# Editing an antibody Fv against a DUF2949 protein

The target is a DUF2949 domain-containing protein from Cyanophyceae.

Target sequence: MELMMNHPLVCFLSEDLALPHESIALAVQHSEQTPSLLPMILWQYGLVSLAQLEQIFDWLEHRHVSPVQNQPEYEYEQAA

Starting Fv, numbered sequentially along each chain: VH: EVQLVESGGGLVQPGGSLRLSCAASGFTFSAASMHWVRQAPGKGLEWVGWIRPRRGRTDYADSVKGRFTISADTSKNTAYLQMNSLRAEDTAVYYCAREAAPQLYWGQGTLVTVSS VL: DIQMTQSPSSLSASVGDRVTITCRASQDIGYGLAWYQQKPGKAPKLLIYSADLLHSGVPSRFSGSGSGTDFTLTISSLQPEDFATYYCQQYVSTVLTFGQGTKVEIK

Folding the sequences together gives this model.
């Protein structure tokens, strides 16, 4: 729980998307320490809008990470 | 503290154009989802469209597609709604809003009146 | 687009009454529904998100229920400050849609 709460994705949810702490905690609880499940859980429980889900995936896409990595590194790119 | 201040409303003739501005502060504007929502006098809320300023991605309600354009200037933390070919049914208070899951943070609105 | 249909369009009630407002989505939206309160001349204010989660600072007399297509907002004991218009809104599509609103008036 605490280690997961320091994950870069959780920080993005809290700081950039301003998700309520209780929403993040609920999603983390259901993720069972698997950060890659967070976007789907947030979506399934109505804790994010579709626009916000797209922001999450956009953030994940612009990080320097492998497709299945649980430790994404954030990286910005210009879109066409 | 999140603040959204709309401006640019007023009286315009049918077929005319008007540009609304939404000056934003208190959040990372480039990463936000910004929405425009309108409310005709005595009527309900109608979503107009949205922008994600980072990439300029937009979408619009069918009622305004082709006539309205949403844009953003990240250097000024400002979203814009360009309204062209205005019709009487576009008369409404126009709100800008920022998503903060899943709450919309709303401005106070700016009135647009379209009449002859 | 996902249509949101509220019922009733308006109601009259007294302080202390239990008030129930319903919202139906034209397709399954899971839990992706919010309830807003709006007073004249003011922007809407969030009450409930995820169908049944109370937004911070909202009195516990407000509650939400439902999932999928049928949703309910309940005010257990109406207070003077609760006379307002209430809107449901789905956020599972990029095209956001609102119910037409329910006006709660003093009897």
């Amino acid at each position: 729980m605490e280690l997961m709460m320091n994950h870069p994705l959780v920080c993005f949810l809290s700081e950039d998307l301003a998700l309520p702490h209780e929403s993040i905690a609920l999603a983390v609880q259901h993720s069972e320490q698997t950060p890659s499940l967070l976007p789907m859980i947030l979506w399934q429980y109505g804790l994010v809008s579709l626009a916000q889900l797209e922001q999450i995936f956009d953030w994940l896409e612009h990080r320097h990470v492998s497709p299945v990595q649980n430790q994404p590194e954030y990286e910005y790119e210009q879109a066409a | 503290e999140v603040q959204l201040v709309e401006s640019g409303g007023g009286l315009v003739q049918p077929g005319g154009s008007l540009r609304l501005s939404c000056a934003a502060s208190g959040f990372t504007f480039s990463a936000a989802s910004m929405h425009w929502v309108r409310q005709a006098p005595g009527k309900g809320l109608e979503w107009v469209g949205w922008i994600r300023p980072r990439r300029g991605r937009t979408d619009y309600a069918d009622s305004v597609k082709g006539r309205f354009t949403i844009s953003a200037d990240t250097s000024k933390n400002t979203a814009y709604l360009q309204m062209n070919s205005l019709r009487a049914e576009d008369t409404a208070v126009y709100y800008c809003a920022r998503e903060a899951a899943p709450q919309l943070y709303w401005g106070q609105g700016t009135l647009v009146t379209v009449s002859s | 687009d996902i249509q949101m249909t509220q019922s009733p369009s308006s109601l009259s009630a007294s302080v202390g009454d239990r008030v129930t407002i319903t919202c139906r989505a034209s397709q399954d939206i899971g839990y992706g529904l919010a309830w807003y309160q709006q007073k004249p001349g003011k922007a809407p204010k969030l009450l409930i998100y995820s169908a049944d989660l109370l937004h911070s600072g909202v009195p516990s007399r407000f509650s939400g229920s439902g999932s999928g297509t049928d949703f309910t907002l309940t005010i257990s004991s109406l207070q003077p400050e609760d006379f307002a218009t209430y809107y449901c809104q789905q956020y599972v599509s990029t095209v956001l849609t609102f119910g037409q609103g329910t006006k709660v008036e003093i009897k």

Every structure and outcome here is a model's prediction, and none is a laboratory measurement.

## Round 1: VH S33D and A101G

Problem: What follows from putting an acid in CDR-H1 and removing a methyl group from CDR-H3?

Solution: The pair is predicted to be highly advantageous and becomes the working design. VH Asp33 hydrogen-bonds to target Gln55, as serine did. Where VH Ala101 rested against target Leu19, glycine forms backbone hydrogen bonds with target Leu17, Ala18 and Gln52. VH Ala31 also settles against target Asp16. Losing the methyl probably lets the backbone approach more closely, though this round cannot separate the edits.

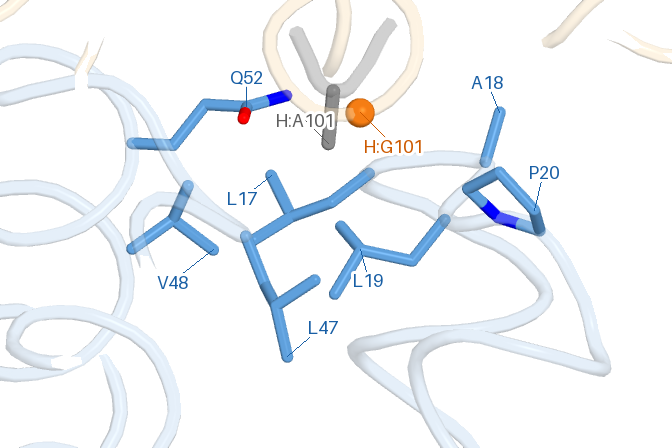
VH A101G near target Leu17, Ala18, Leu19 and Gln52, with old side chains gray, new ones orange and target residues blue in the close-ups. Throughout, dashed lines are the polar contacts of just the one model drawn; the discussion ignores those that don't recur across predictions.

## Round 2: VH R55K and E99L

Problem: How does the design respond to lysine in CDR-H2 and leucine in CDR-H3?

Solution: It is far less likely to bind, by the model, so neither edit stays. VH Arg55 only grazed target His62, while VH Glu99 hydrogen-bonded to target Ser49. Leucine cannot make that bond, a plausible cost, but the variant has no reliable placement to inspect.

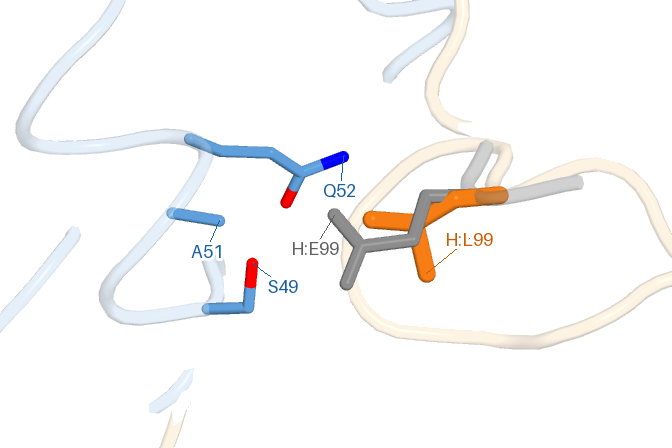
VH E99L with target Ser49, Ala51 and Gln52.

## Round 3: VH D33E and VL T94A

Problem: What do a longer acid in CDR-H1 and a smaller residue in CDR-L3 do?

Solution: They are predicted to be tolerated, with no clear gain, and the working design stands. VH Glu33 keeps the bond to target Gln55 and adds contact with target Ala51. VL Ala94 nearly loses threonine's contact with target Leu50. The effects may cancel, or both may be small.

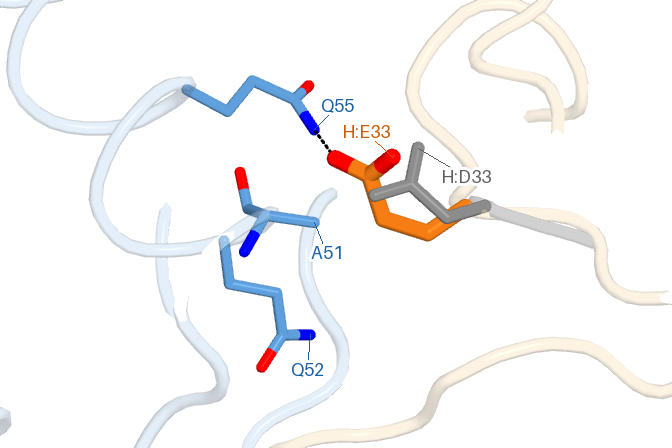
VH D33E with target Ala51, Gln52 and Gln55.

## Round 4: VH A31I and R52G

Problem: What happens when CDR-H1 gains bulk and CDR-H2 loses an arginine?

Solution: The variant is inferior by the score and is dropped. VH Ile31 preserves alanine's contact with target Asp16 and backbone bond to target Gln55. VH Arg52 had bonded to the backbone of target Ala51, lain against Gln55 and formed a salt bridge with Asp58, and glycine does none of this. VH Arg55 takes over at target Asp58, apparently without making up the loss.

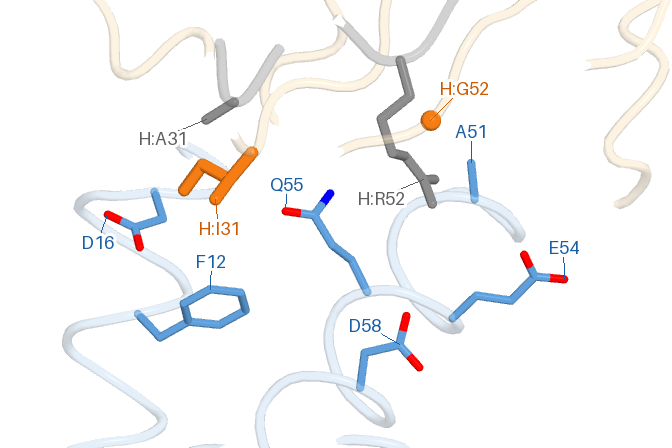
VH A31I and R52G with target Asp16, Ala51, Glu54, Gln55 and Asp58.

## Round 5: VH D33P and E99Q

Problem: How does the design fare with proline in CDR-H1 and an amide in CDR-H3?

Solution: It underperforms badly in silico, and both edits are discarded. The model cannot place it with confidence. Proline has no side-chain group to bond with target Gln55, while glutamine might still bond with target Ser49 but lacks glutamate's charge. Either edit could be responsible.

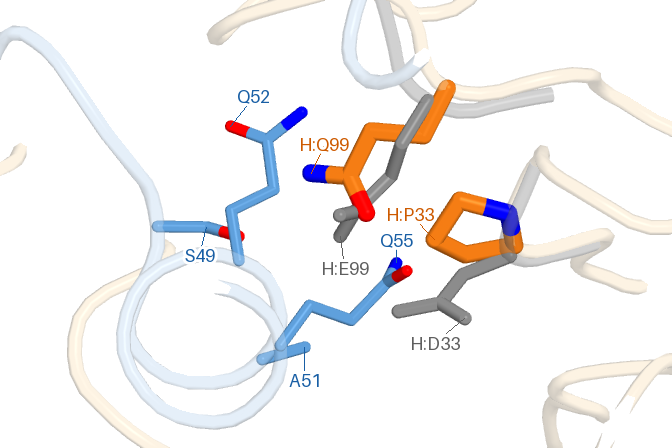
VH E99Q and D33P, overlaid on the earlier design's pose, with target Ser49, Ala51, Gln52 and Gln55.

## Round 6: VH G101Y and VL L53E

Problem: What comes of an aromatic ring in CDR-H3 and an acid in CDR-L2?

Solution: The combination is predicted to be severely damaging and is not kept. No dependable pose emerges. VL Leu53 had only brushed target Leu47, so suspicion falls more on VH Tyr101, whose ring may obstruct the backbone's approach to target Leu17 and Ala18.

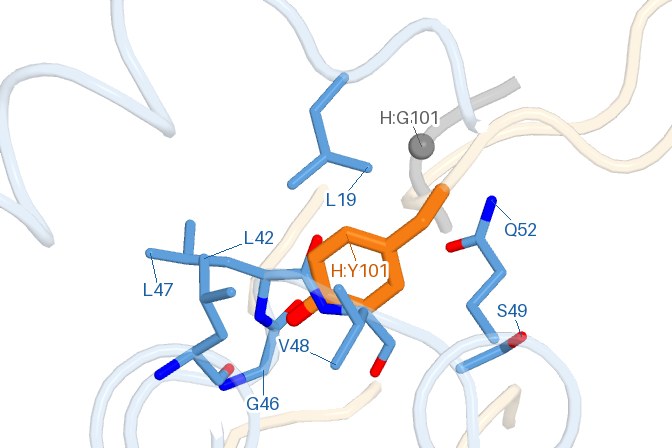
VH G101Y, overlaid on the earlier design's pose, near target Leu19, Leu47, Val48 and Gln52.

## Round 7: VH R52V and G101P

Problem: What is the effect of valine in CDR-H2 alongside proline in CDR-H3?

Solution: By the model, binding becomes much less likely, and the working design is unchanged. The placement is uncertain, but chemistry suggests problems with both edits. Valine cannot reproduce the salt bridge from VH Arg52 to target Asp58. Proline restricts the backbone and lacks the amide hydrogen that VH Gly101 can donate.

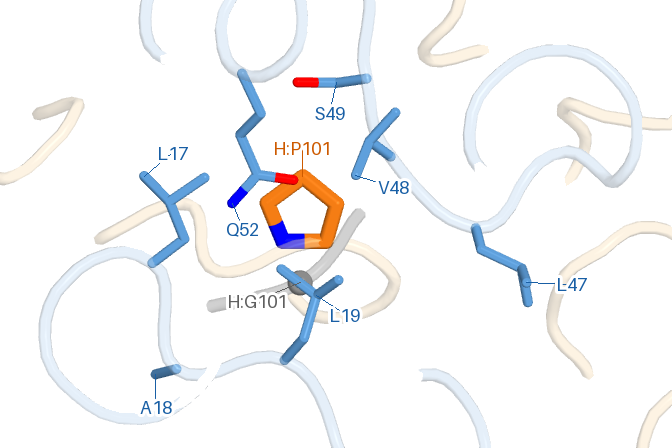
VH G101P, overlaid on the earlier design's pose, near target Leu17, Ala18, Leu19 and Gln52.

## Round 8: VH G101S and VL Y31E

Problem: How do serine in CDR-H3 and glutamate in CDR-L1 affect the design?

Solution: The result is far inferior by the score and is set aside. VH Ser101 touches target Pro20 instead of making glycine's backbone bonds. VL Glu31 still lies against target Tyr45, as tyrosine did. VH Arg52 gains a salt bridge to target Glu54, but the bonds from VH Ala31 to target Gln55 and VL Ser50 to target Gly46 disappear, suggesting a wider shift.

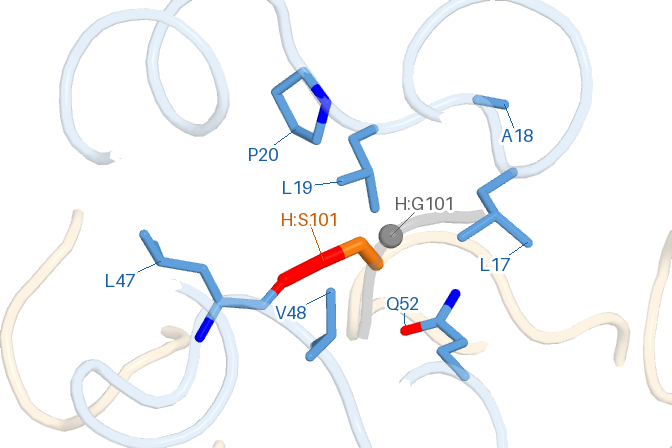
VH G101S with target Leu17, Ala18, Pro20 and Gln52.

## Round 9: VL G32N

Problem: What does replacing a CDR-L1 glycine with asparagine do?

Solution: This edit alone is predicted to be very damaging, so glycine stays. VL Gly32 just skimmed target Gly46, whereas asparagine presses against target Trp43, and VH Arg52 adds a salt bridge to target Glu54. These contacts do not explain the decline. The loop may need glycine's small size or backbone freedom.

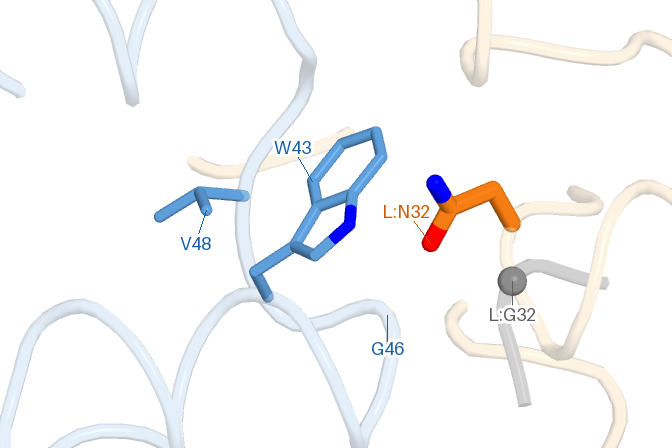
VL G32N with target Trp43, Gly46 and Val48.

## Round 10: VH D33E and G101A

Problem: What happens with glutamate in CDR-H1 and alanine back in CDR-H3?

Solution: The pair underperforms heavily in silico and is dropped. VH Glu33 contacts target Ala51 and Gln55 as in round 3, but VH Ala101 exchanges the backbone bonds for contact with target Pro20. VH Pro102 meets target Ser49, and VH Arg52 switches from target Asp58 to Glu54. Since D33E appeared in a tolerated pair, alanine is the likelier cause.

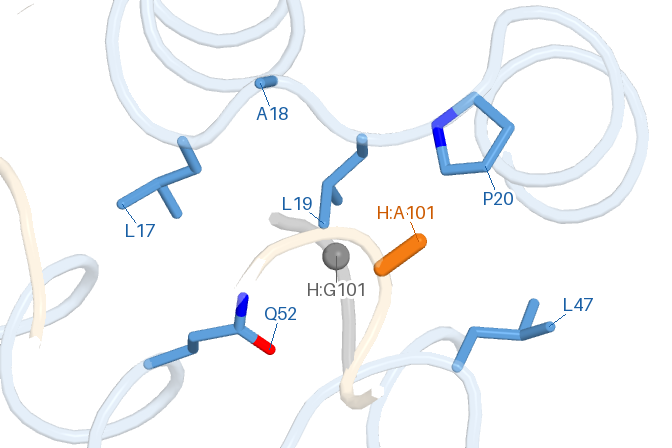
VH G101A with target Leu17, Ala18, Pro20 and Gln52.

## Round 11: VL L96Y

Problem: How does tyrosine compare with leucine at this CDR-L3 position?

Solution: Tyrosine is superior by the score and joins the working design. VL Leu96 had no lasting contact with the target, while Tyr96 hydrogen-bonds to target Ser49. Its longer, hydroxyl-tipped side chain seems suited to reaching that polar partner. VH Glu99 also comes against target Gln52, and VH Arg52 trades target Asp58 for Glu54.

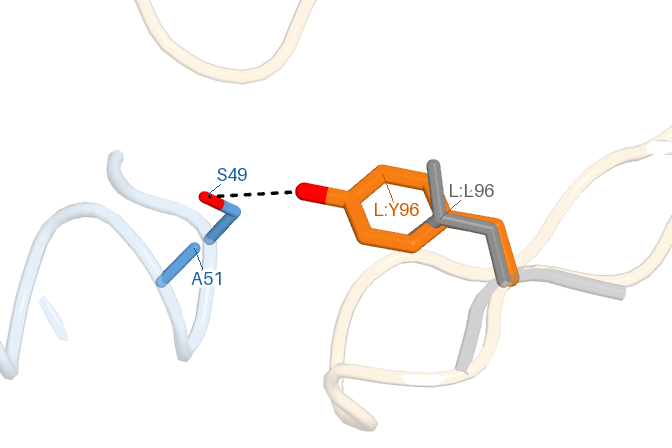
VL L96Y with target Ser49 and Ala51.

## Round 12: VL D28R and S50F

Problem: What results from a charge reversal in CDR-L1 and phenylalanine in CDR-L2?

Solution: The model finds this variant far less likely to bind, and it is discarded. Its position on the target is unresolved. VL Asp28 had no consistent contact, but VL Ser50 hydrogen-bonded to the backbone of target Tyr45 and Gly46. Replacing that small hydroxyl with a bulky nonpolar ring is the more probable cause.

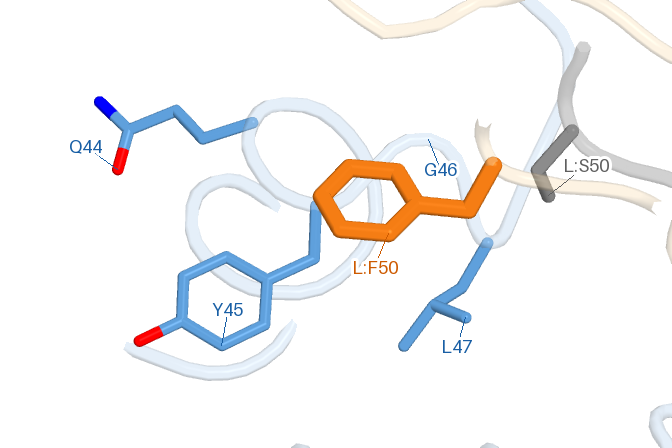
VL S50F with target Gln44, Tyr45, Gly46 and Leu47.

## Round 13: VH G101A

Problem: What does alanine at this CDR-H3 position do by itself?

Solution: It is predicted to be strongly damaging, and glycine remains. VH Ala101 leans on target Leu19, as in the starting design, and the backbone bonds to target Leu17, Ala18 and Gln52 vanish. This isolates the position: even a methyl group appears to prevent the close fit, consistent with the serine, proline and tyrosine variants.

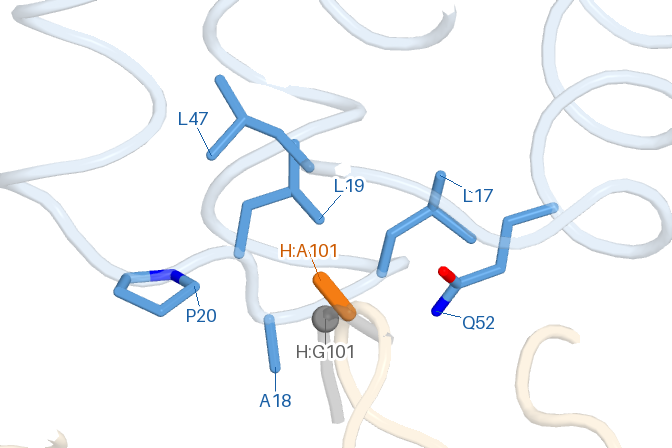
VH G101A with target Leu17, Ala18, Leu19 and Gln52.

## Round 14: VH G101A and VL V92L

Problem: How does that alanine fare alongside a larger CDR-L3 side chain?

Solution: The pair greatly underperforms in silico and is not kept. VL Val92 had rested against target Trp43, but the variant's pose is too uncertain to show what leucine does. G101A could account for the decline alone, so little can be inferred about V92L.

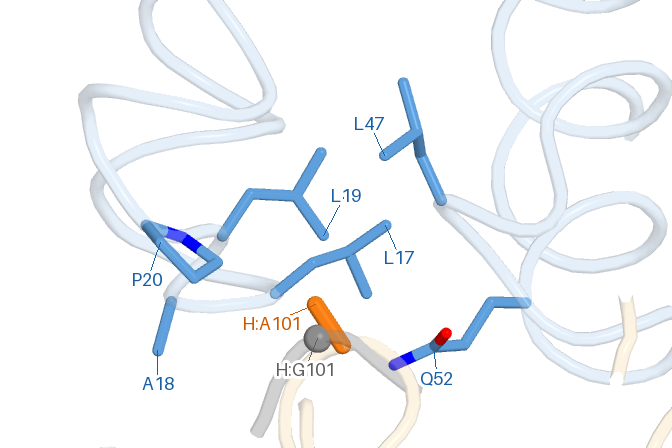
VH G101A with target Leu17, Ala18, Leu19, Pro20 and Gln52.

## Round 15: VH D33N and Q103N

Problem: What does asparagine bring to CDR-H1 and CDR-H3?

Solution: The variant outperforms the working design in silico and replaces it. VH Asp33 by now only grazes target Ala51 and Gln55, and Asn33 restores the hydrogen bond to Gln55. VH Asn103 gives up glutamine's faint contact with target Pro20. The contacts of VH Glu99 with target Gln52 and VL Tyr31 with target Tyr45 also lapse. A neutral amide that both donates and accepts bonds may suit Gln55, but neither edit is tested alone.

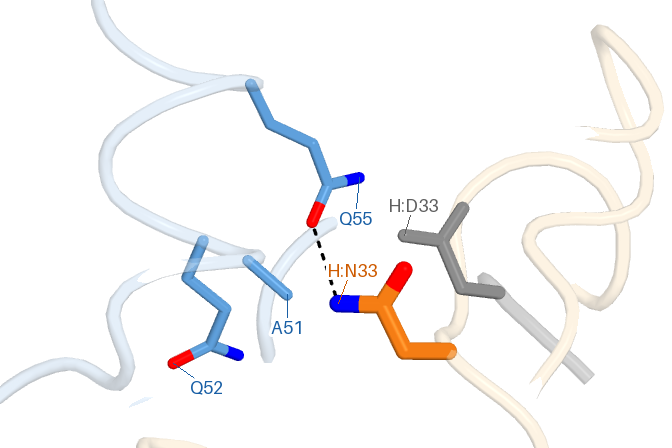
VH D33N with target Ala51, Gln52 and Gln55.

## The final design

The best design carries VH S33N, A101G and Q103N with VL L96Y. It is far superior to the start by the score, and its interface is predicted with confidence.

Final Fv: VH: EVQLVESGGGLVQPGGSLRLSCAASGFTFSAANMHWVRQAPGKGLEWVGWIRPRRGRTDYADSVKGRFTISADTSKNTAYLQMNSLRAEDTAVYYCAREAGPNLYWGQGTLVTVSS VL: DIQMTQSPSSLSASVGDRVTITCRASQDIGYGLAWYQQKPGKAPKLLIYSADLLHSGVPSRFSGSGSGTDFTLTISSLQPEDFATYYCQQYVSTVYTFGQGTKVEIK

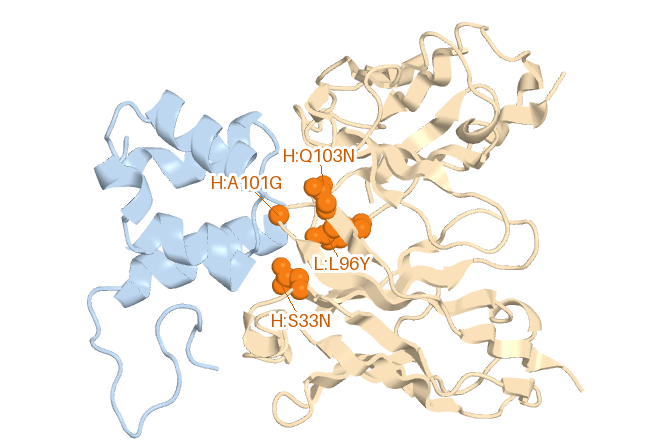
The whole final complex, with the target pale blue, the binder pale orange and side chains that differ from the start as orange spheres.

## What this target wants from a binder

The predictions favor glycine at VH 101, where the backbone bonds to target Leu17, Ala18 and Gln52, and at VL 32. They favor hydrogen-bonding side chains opposite polar groups: VH Asn33 at target Gln55, VH Glu99 and VL Tyr96 at target Ser49, and VL Ser50 at the backbone of target Tyr45 and Gly46.

In the final model, VH Arg52, Arg55 and Arg57 supply positive charge opposite target Glu54 and Asp58. VL Tyr91 and VH Pro102 lie along the target loop around Val48, while VH Trp50, VL Val92 and VL Thr94 cover target Ala51, Trp43 and Leu50, respectively. Most of these positions are never varied alone.

The predictions argue most clearly against a side chain at VH 101 and asparagine at VL 32. On weaker evidence from paired edits, they also discourage replacing VH Arg52, VH Glu99 or VL Ser50, and putting proline at VH 33.